# Reshaping a minibinder against TusB

A threonine just short of the C terminus offered a binder both a backbone edge to pair with and a side-chain hydroxyl. It lay on the last strand of the target, the sulfurtransferase complex subunit TusB from a Nitrospirota bacterium.

Target sequence: MKKTLVIVTKPLSLAPKHLACALFGQADHVALIQDGVYNNPGGRRAMGGVNIETDGWPDNWSALKDDVSARGVEVGCKLIDYSDLVEAIEAHEKIVTI

Starting binder sequence: GPEELRRTVEEVRREVRERARVVKDLGSEPGFDYVFFELPKSIRSKISREVLPYLIESNDEILEEALQ

Modelled complex:
């Protein structure tokens, strides 16, 4: 079965919620890089803006640590380096960039 | 070296552009387009730490061209 990697390079606030939910629901892995590290997956679960402290981060999400550090943001998903991202790209036949 | 990196980047960019699709959201509001592609393992294995930024840049260019 072909695996799908979604690479997020920009804030989801620029994307329609229905598209983001559909893409992330089909992703085997989500990698946040560049400005994509600003994203918070908890907000997608509820129309009332459920915060991440109560919902947690999905296990299949990661963020590039250099981009997180450079922006001074806080993420609850695992931090990866470039080597991890390269491995993810090699392991997934289907790639989406947002 | 630098010539080998350049050659590899050109190869990866060409292969991505040949396979990429811009998926357009045709919903009730202006959509958010994204780039989707499938790559053979022989090309994916060439996407190294040094090549990756050029892949992302190429995908941004594909999106920008689709908006024109």
């Amino acid at each position: 079965m072909k695996k799908t990697l979604v690479i997020v390079t920009k804030p989801l606030s620029l994307a329609p919620k229905h598209l983001a939910c559909a893409l992330f629901g089909q992703a085997d892995h989500v990698a946040l890089i560049q400005d994509g590290v600003y994203n918070n997956p908890g907000g997608r679960r509820a129309m009332g803006g459920v915060n991440i402290e109560t919902d947690g981060w999905p296990d299949n999400w990661s963020a590039l640590k250099d981009d997180v550090s450079a922006r001074g943001v806080e993420v609850g998903c695992k931090l990866i380096d470039y080597s991890d991202l390269v491995e993810a790209i090699e392991a997934h036949e289907k790639i989406v960039t947002i | 070296g630098p010539e080998e990196l350049r050659r590899t980047v050109e190869e990866v960019r060409r292969e991505v552009r040949e396979r990429a699709r811009v998926v357009k959201d045709l919903g009730s509001e202006p959509g958010f387009d994204y780039v989707f592609f499938e790559l053979p393992k022989s090309i994916r294995s060439k996407i190294s730490r040094e090549v990756l930024p050029y892949l992302i840049e190429s995908n941004d260019e594909i999106l920008e061209e689709a908006l024109q």

The 68-residue binder laid its second strand along target I95 to T97, with its second and third helices alongside. All structures and binding effects described here were computed, and none was measured. Substitutions always refer to the binder, and the starting design was the first running best.

## Round 1: F32W and Y34E

F32W and Y34E, in the second strand, were predicted to be severely damaging. Binder F32 had touched target K10, A15, P16 and L19, while Y34 covered target L19, L23, V96 and I98. The variant could not be placed reliably, plausibly because glutamate brought a charge to that hydrophobic patch.

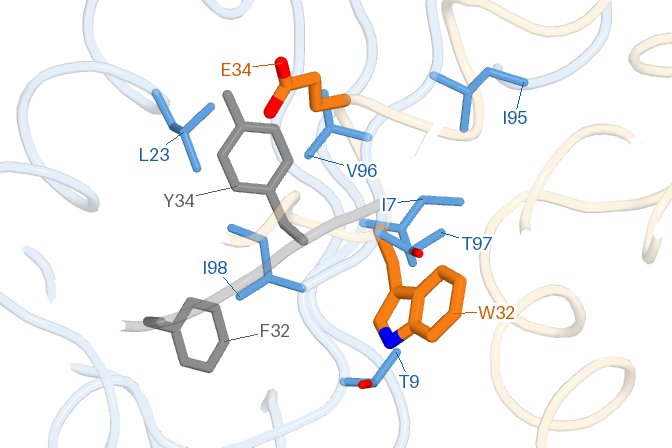
F32W and Y34E on the earlier pose near target L23, V96 and I98, with old side chains gray, new ones orange and target residues blue. These views use one predicted model apiece and draw its polar contacts as dashes; some don't hold up in repeat predictions, and the text doesn't count them.

## Round 2: R44Q and I56L

With R44Q and I56L, the modelled interface deteriorated sharply. Binder R44, in the second helix, had hydrogen-bonded to the backbone of target I89, E90 and H92, and I56, in the third, had met target I33. No dependable pose emerged. Glutamine may have lacked arginine's reach, though leucine's shape could also have mattered.

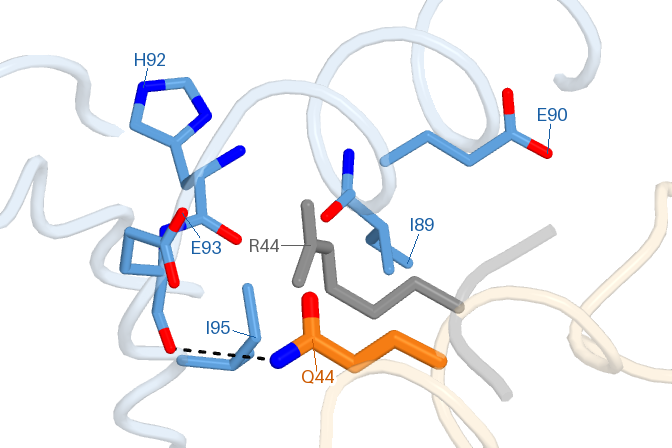
R44Q beside target I89, E90 and H92.

## Round 3: E38W and L52V

Pairing E38W with L52V was predicted to be highly damaging, and the binder's position became uncertain. Strand residue E38 had formed a salt bridge with target K2, and helical L52 had rested against target Y82, L85 and I89. Losing the charge, shortening the hydrophobic side chain, or both could account for this.

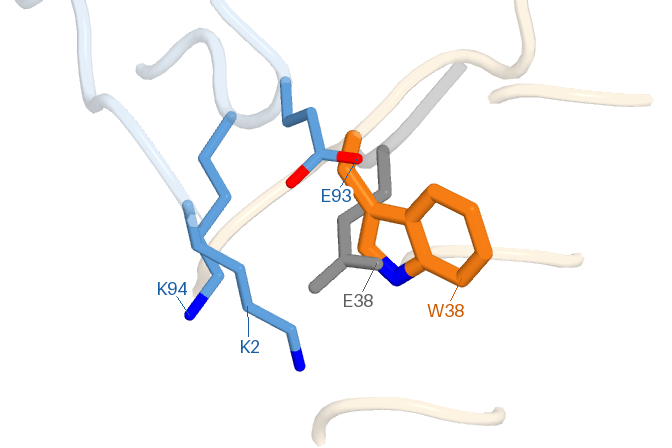
E38W near target K2, E93 and K94.

## Round 4: I47M and R49M

The modelled interface deteriorated after the loop substitutions I47M and R49M. Binder I47 had contacted target I89, and R49 had leaned on target Y82. Flexible methionines perhaps held that helix less firmly, but their contacts could not be established.

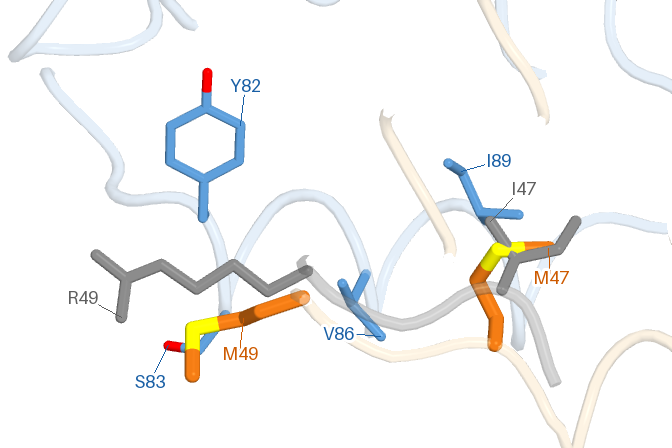
I47M and R49M near target Y82, V86 and I89.

## Round 5: P30W and I56T

P30W with I56T was predicted to be damaging. Loop residue P30 had only grazed target P16, while binder I56 lay against target I33. No trustworthy arrangement resulted, leaving a bulkier loop and a more polar helix face as possible causes.

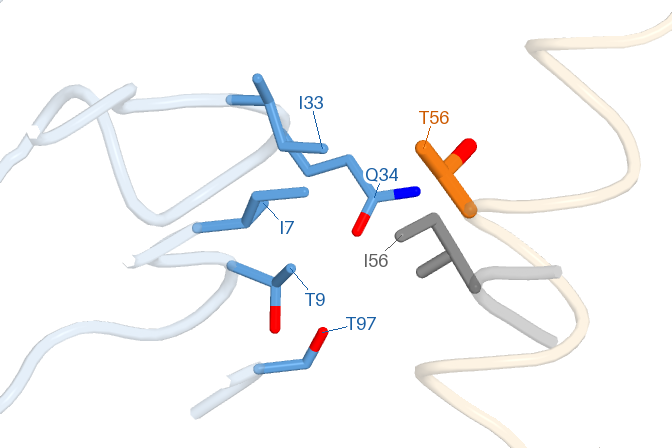
I56T among target I7, T9 and I33.

## Round 6: F32W and D33G

F32W and D33G greatly improved the modelled interface, and both entered the running best. Binder W32 kept phenylalanine's contacts with target A15, P16 and L19, though not K10. G33 brushed target I98, where aspartate had made no lasting contact.

Binder D25, F36 and F37 gained packing against target P16, V96 and T97, respectively, while Y34 left target L19 and L52 left target Y82. The larger ring and flexible glycine may together have let the strand settle. The result also cast suspicion on Y34E in round 1.

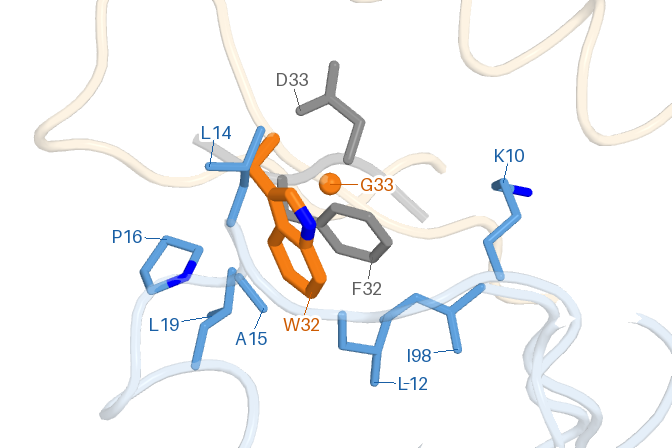
F32W and D33G beside target A15, P16, L19 and I98.

## Round 7: V23I and V35N

Under V23I and V35N, the modelled interface deteriorated markedly. The binder shifted: V35's backbone hydrogen bond with target T97 gave way to a bond from N35 to target E93. In the first strand, I23 reached target V96, which binder Y34 no longer touched. Asparagine, a poorer strand former than valine, may have loosened the pairing.

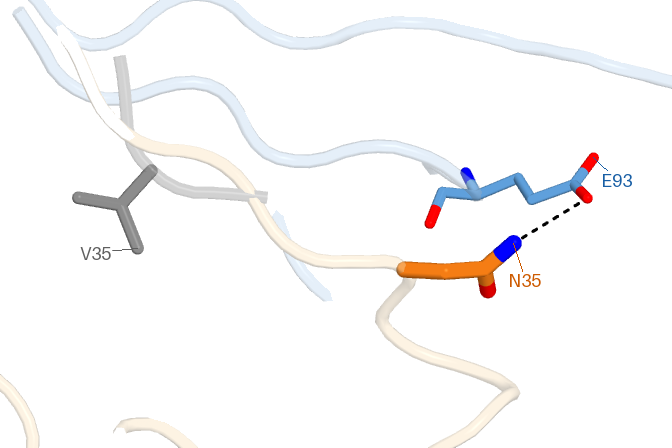
V35N near target E93, with the old binder laid onto the new pose.

## Round 8: V35R and R49L

V35R and R49L were predicted to be very damaging. Binder V35 had paired with target T97, and R49 had touched target Y82 and formed a salt bridge with target D66. Leucine could not keep that bridge, and arginine possibly suited the strand less well, but the pose was too uncertain to tell.

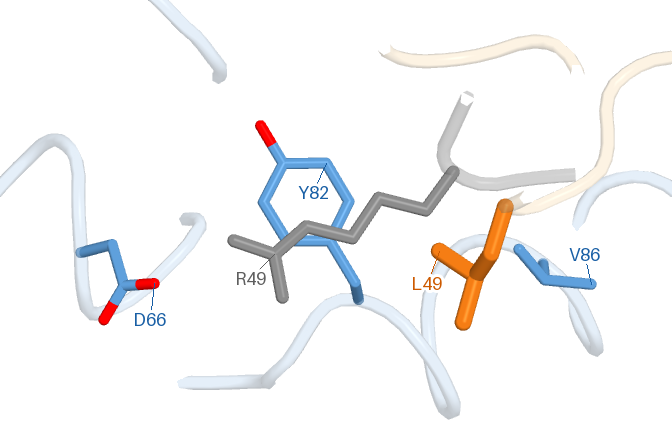
R49L on the earlier pose, near target D66 and Y82.

## Round 9: Y34F and F37V

Following Y34F and F37V, the modelled interface deteriorated. Binder F34 retained tyrosine's hydrophobic partners and added target L19. V37 kept the backbone bond and packing with target I95 but lost contact with target T97. The smaller side chain seemed a reasonable explanation, although tyrosine's missing hydroxyl could also have contributed.

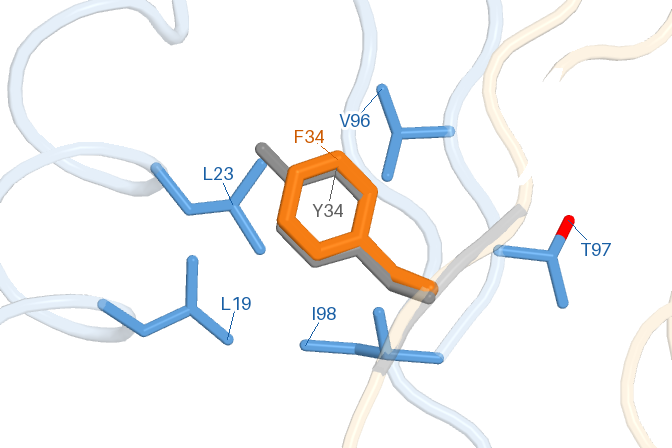
Y34F against target L19, L23, V96 and I98.

## Round 10: F37N and L52F

The combination of F37N and L52F was predicted to be strongly damaging, with no clear placement. Binder F37 had covered target I95 and T97, and L52 had met target L85 and I89. Asparagine probably removed hydrophobic cover, while a ring at position 52 may have crowded the helices.

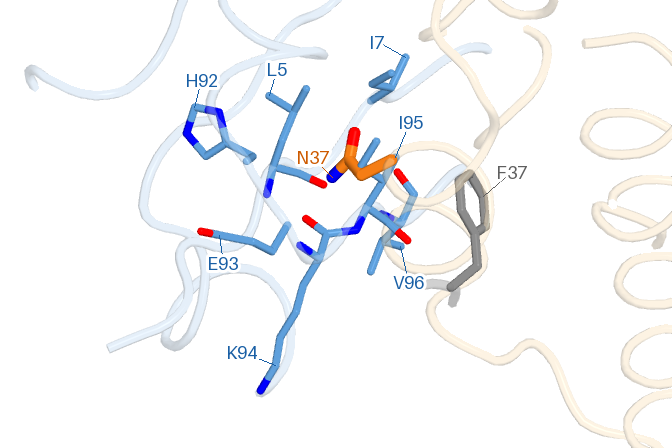
F37N on the earlier pose, near target I7 and I95.

## Round 11: Y34P and E38P

Y34P and E38P made the modelled interface deteriorate drastically. They removed the ring over target L23, V96 and I98 and the charge facing target K2. Proline also lacks a backbone NH and tends to distort strands, a likely reason why no convincing complex formed.

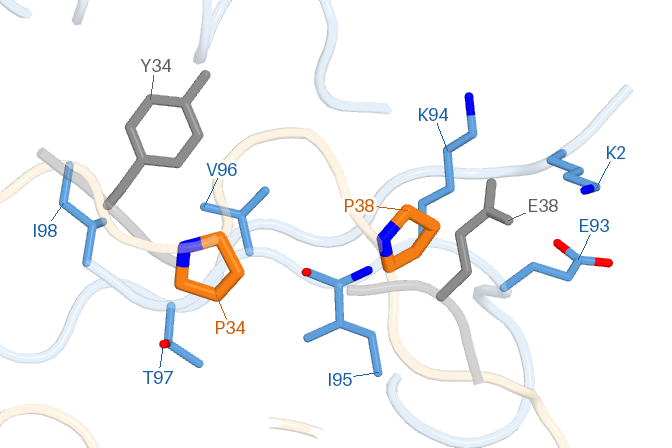
Y34P and E38P on the earlier pose, along target K2 and E93 to I98.

## Round 12: V35T and I56E

V35T plus I56E was predicted to be severely damaging. In the running best, V35 paired with target T97 and I56 touched target T9. The variant's contacts were unresolved. Since threonine preserves valine's branching, partly burying glutamate seemed the likelier problem.

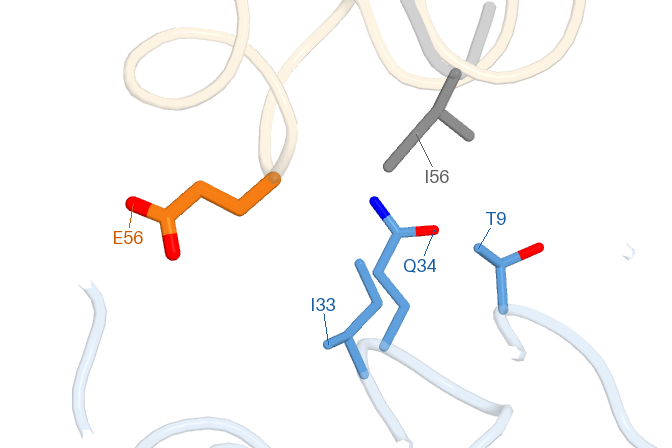
I56E on the earlier pose, near target T9, I33 and Q34.

## Round 13: S48L and N59Y

The modelled interface deteriorated steeply with S48L and N59Y. Loop residue S48 had skimmed target V86, and helical N59 had hydrogen-bonded to target T97. Tyrosine may have been too large to preserve that bond, though no reliable pose was available to check.

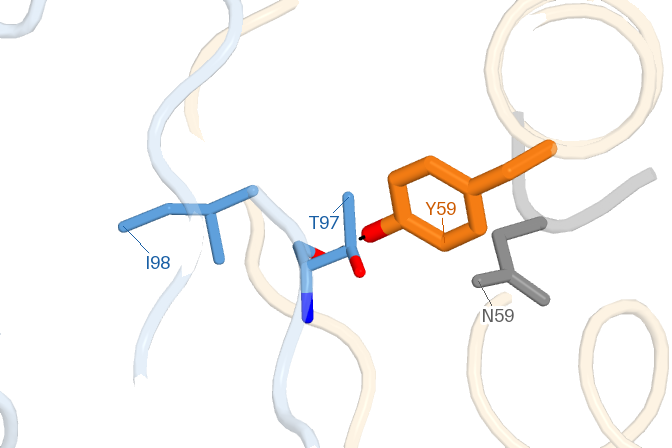
N59Y beside target T97 and I98.

## Round 14: R44H and R49V

Together, R44H and R49V were predicted to be highly damaging, leaving the binder's placement in doubt. Valine gave up the charge that had faced target D66. Histidine, like glutamine earlier, was probably too short to reproduce arginine's bonds to the backbone of target I89, E90 and H92.

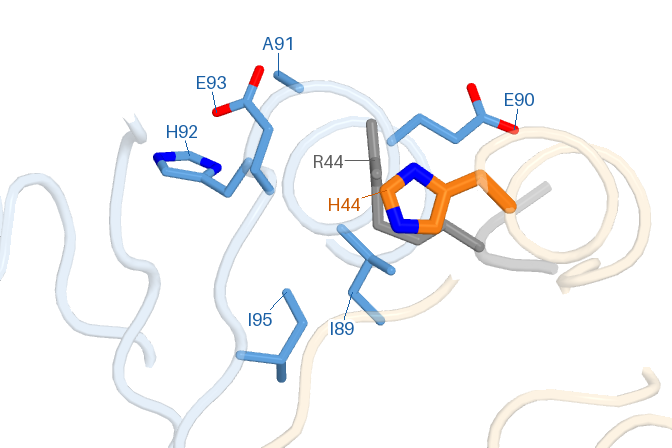
R44H near target I89, E90, H92 and E93.

## Round 15: E38D and R49Q

E38D and R49Q were predicted to be tolerated, with no appreciable change, and were not carried forward. Binder D38 kept the salt bridge to target K2 but left target K94. Q49 still touched target Y82 without bridging to target D66, suggesting that this bridge was dispensable.

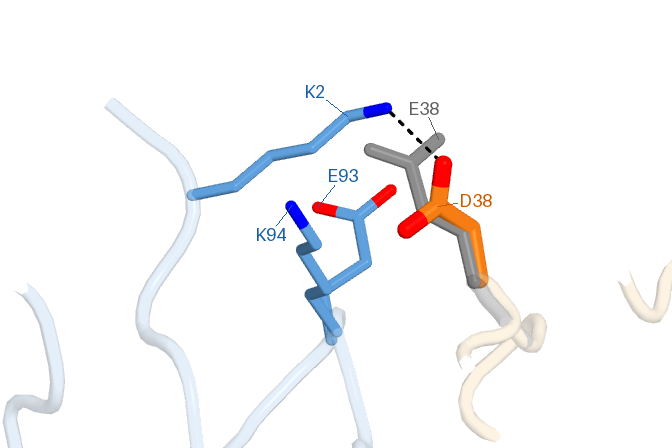
E38D beside target K2 and K94.

## Round 16: F36E and D60Q

With F36E and D60Q, the modelled interface improved, and both joined the running best. Strand residue F36 had lain against target K94 and V96, whereas E36 formed a salt bridge with that lysine. In the third helix, Q60 traded aspartate's bridge to target K10 for hydrogen bonds with target T9 and Q34. Either polar match could have helped, as could binder W32's added contacts with target L12 and L14.

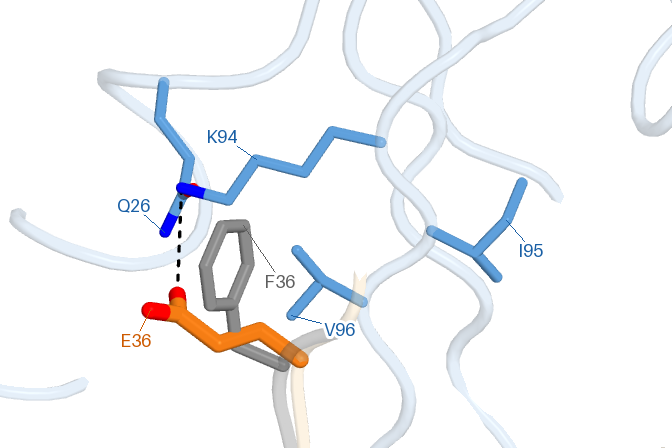
F36E near target K94 and V96.

## Round 17: V35N and S45H

V35N with S45H was predicted to be damaging. This time binder N35 kept the backbone bond to target T97, but lost valine's packing there. Helical H45 hydrogen-bonded to target E90, which serine had scarcely reached. That gain apparently did not offset the losses, including binder L52's contacts with target Y82 and I89 and Q60's bond to target T9.

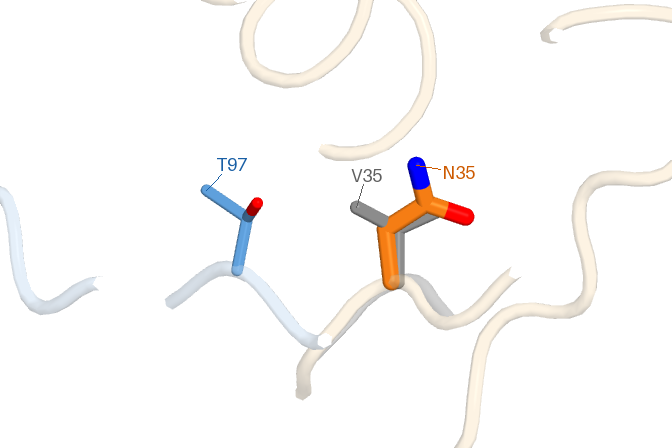
V35N opposite target T97.

## Round 18: L55F and E57R

L55F and E57R, in the third helix, were predicted to be advantageous and were kept. Leucine had hardly touched target I89, whereas F55 lay against target I89 and I95, although binder L52 lost target Y82 and I89. Position 57 made no steady target contact before or after. Fuller hydrophobic packing was the likelier explanation, but neither substitution was tested alone.

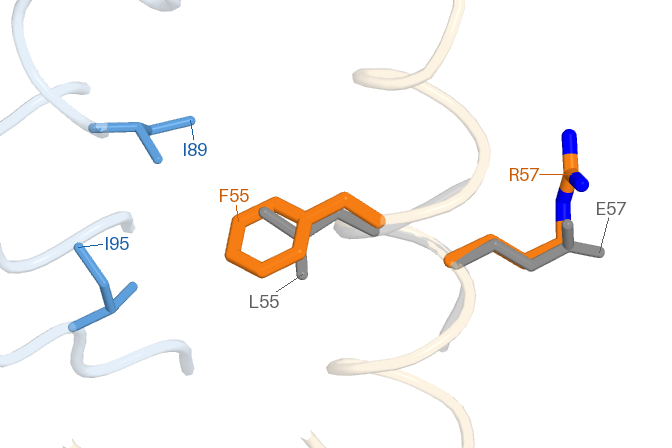
L55F and E57R with target I89 and I95.

## The resulting design

The overall best carried F32W, D33G, F36E, L55F, E57R and D60Q. Its interface was confidently modelled and greatly improved over the start.

Final binder sequence: GPEELRRTVEEVRREVRERARVVKDLGSEPGWGYVEFELPKSIRSKISREVLPYFIRSNQEILEEALQ

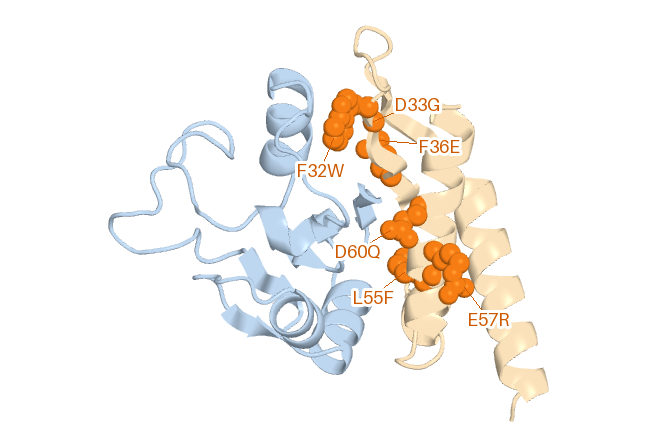
The final complex, with the target pale blue, the binder pale orange and side chains that differ from the start as orange spheres.

## What TusB wanted from a binder

The predictions favored a strand pairing through the backbone of binder V35, F37 and L39 with target T97, I95 and E93. Aromatic side chains suited binder positions 32, 34 and 37, with glycine at 33, while acids at 36 and 38 complemented target K94 and K2.

Around target L85 and I89, the preferred binder offered hydrophobic I47, L52 and F55, with I56 covering target I7 and I33. Binder R44 reached the target backbone at E90 and H92, N59 bonded to target T97, and Q60 to target T9 and Q34.

Because substitutions came in pairs, individual preferences remained inferences. The predictions argued against strand prolines, acids at binder positions 34 or 56, smaller side chains at 37 or 44, and replacing V35, L52 or N59.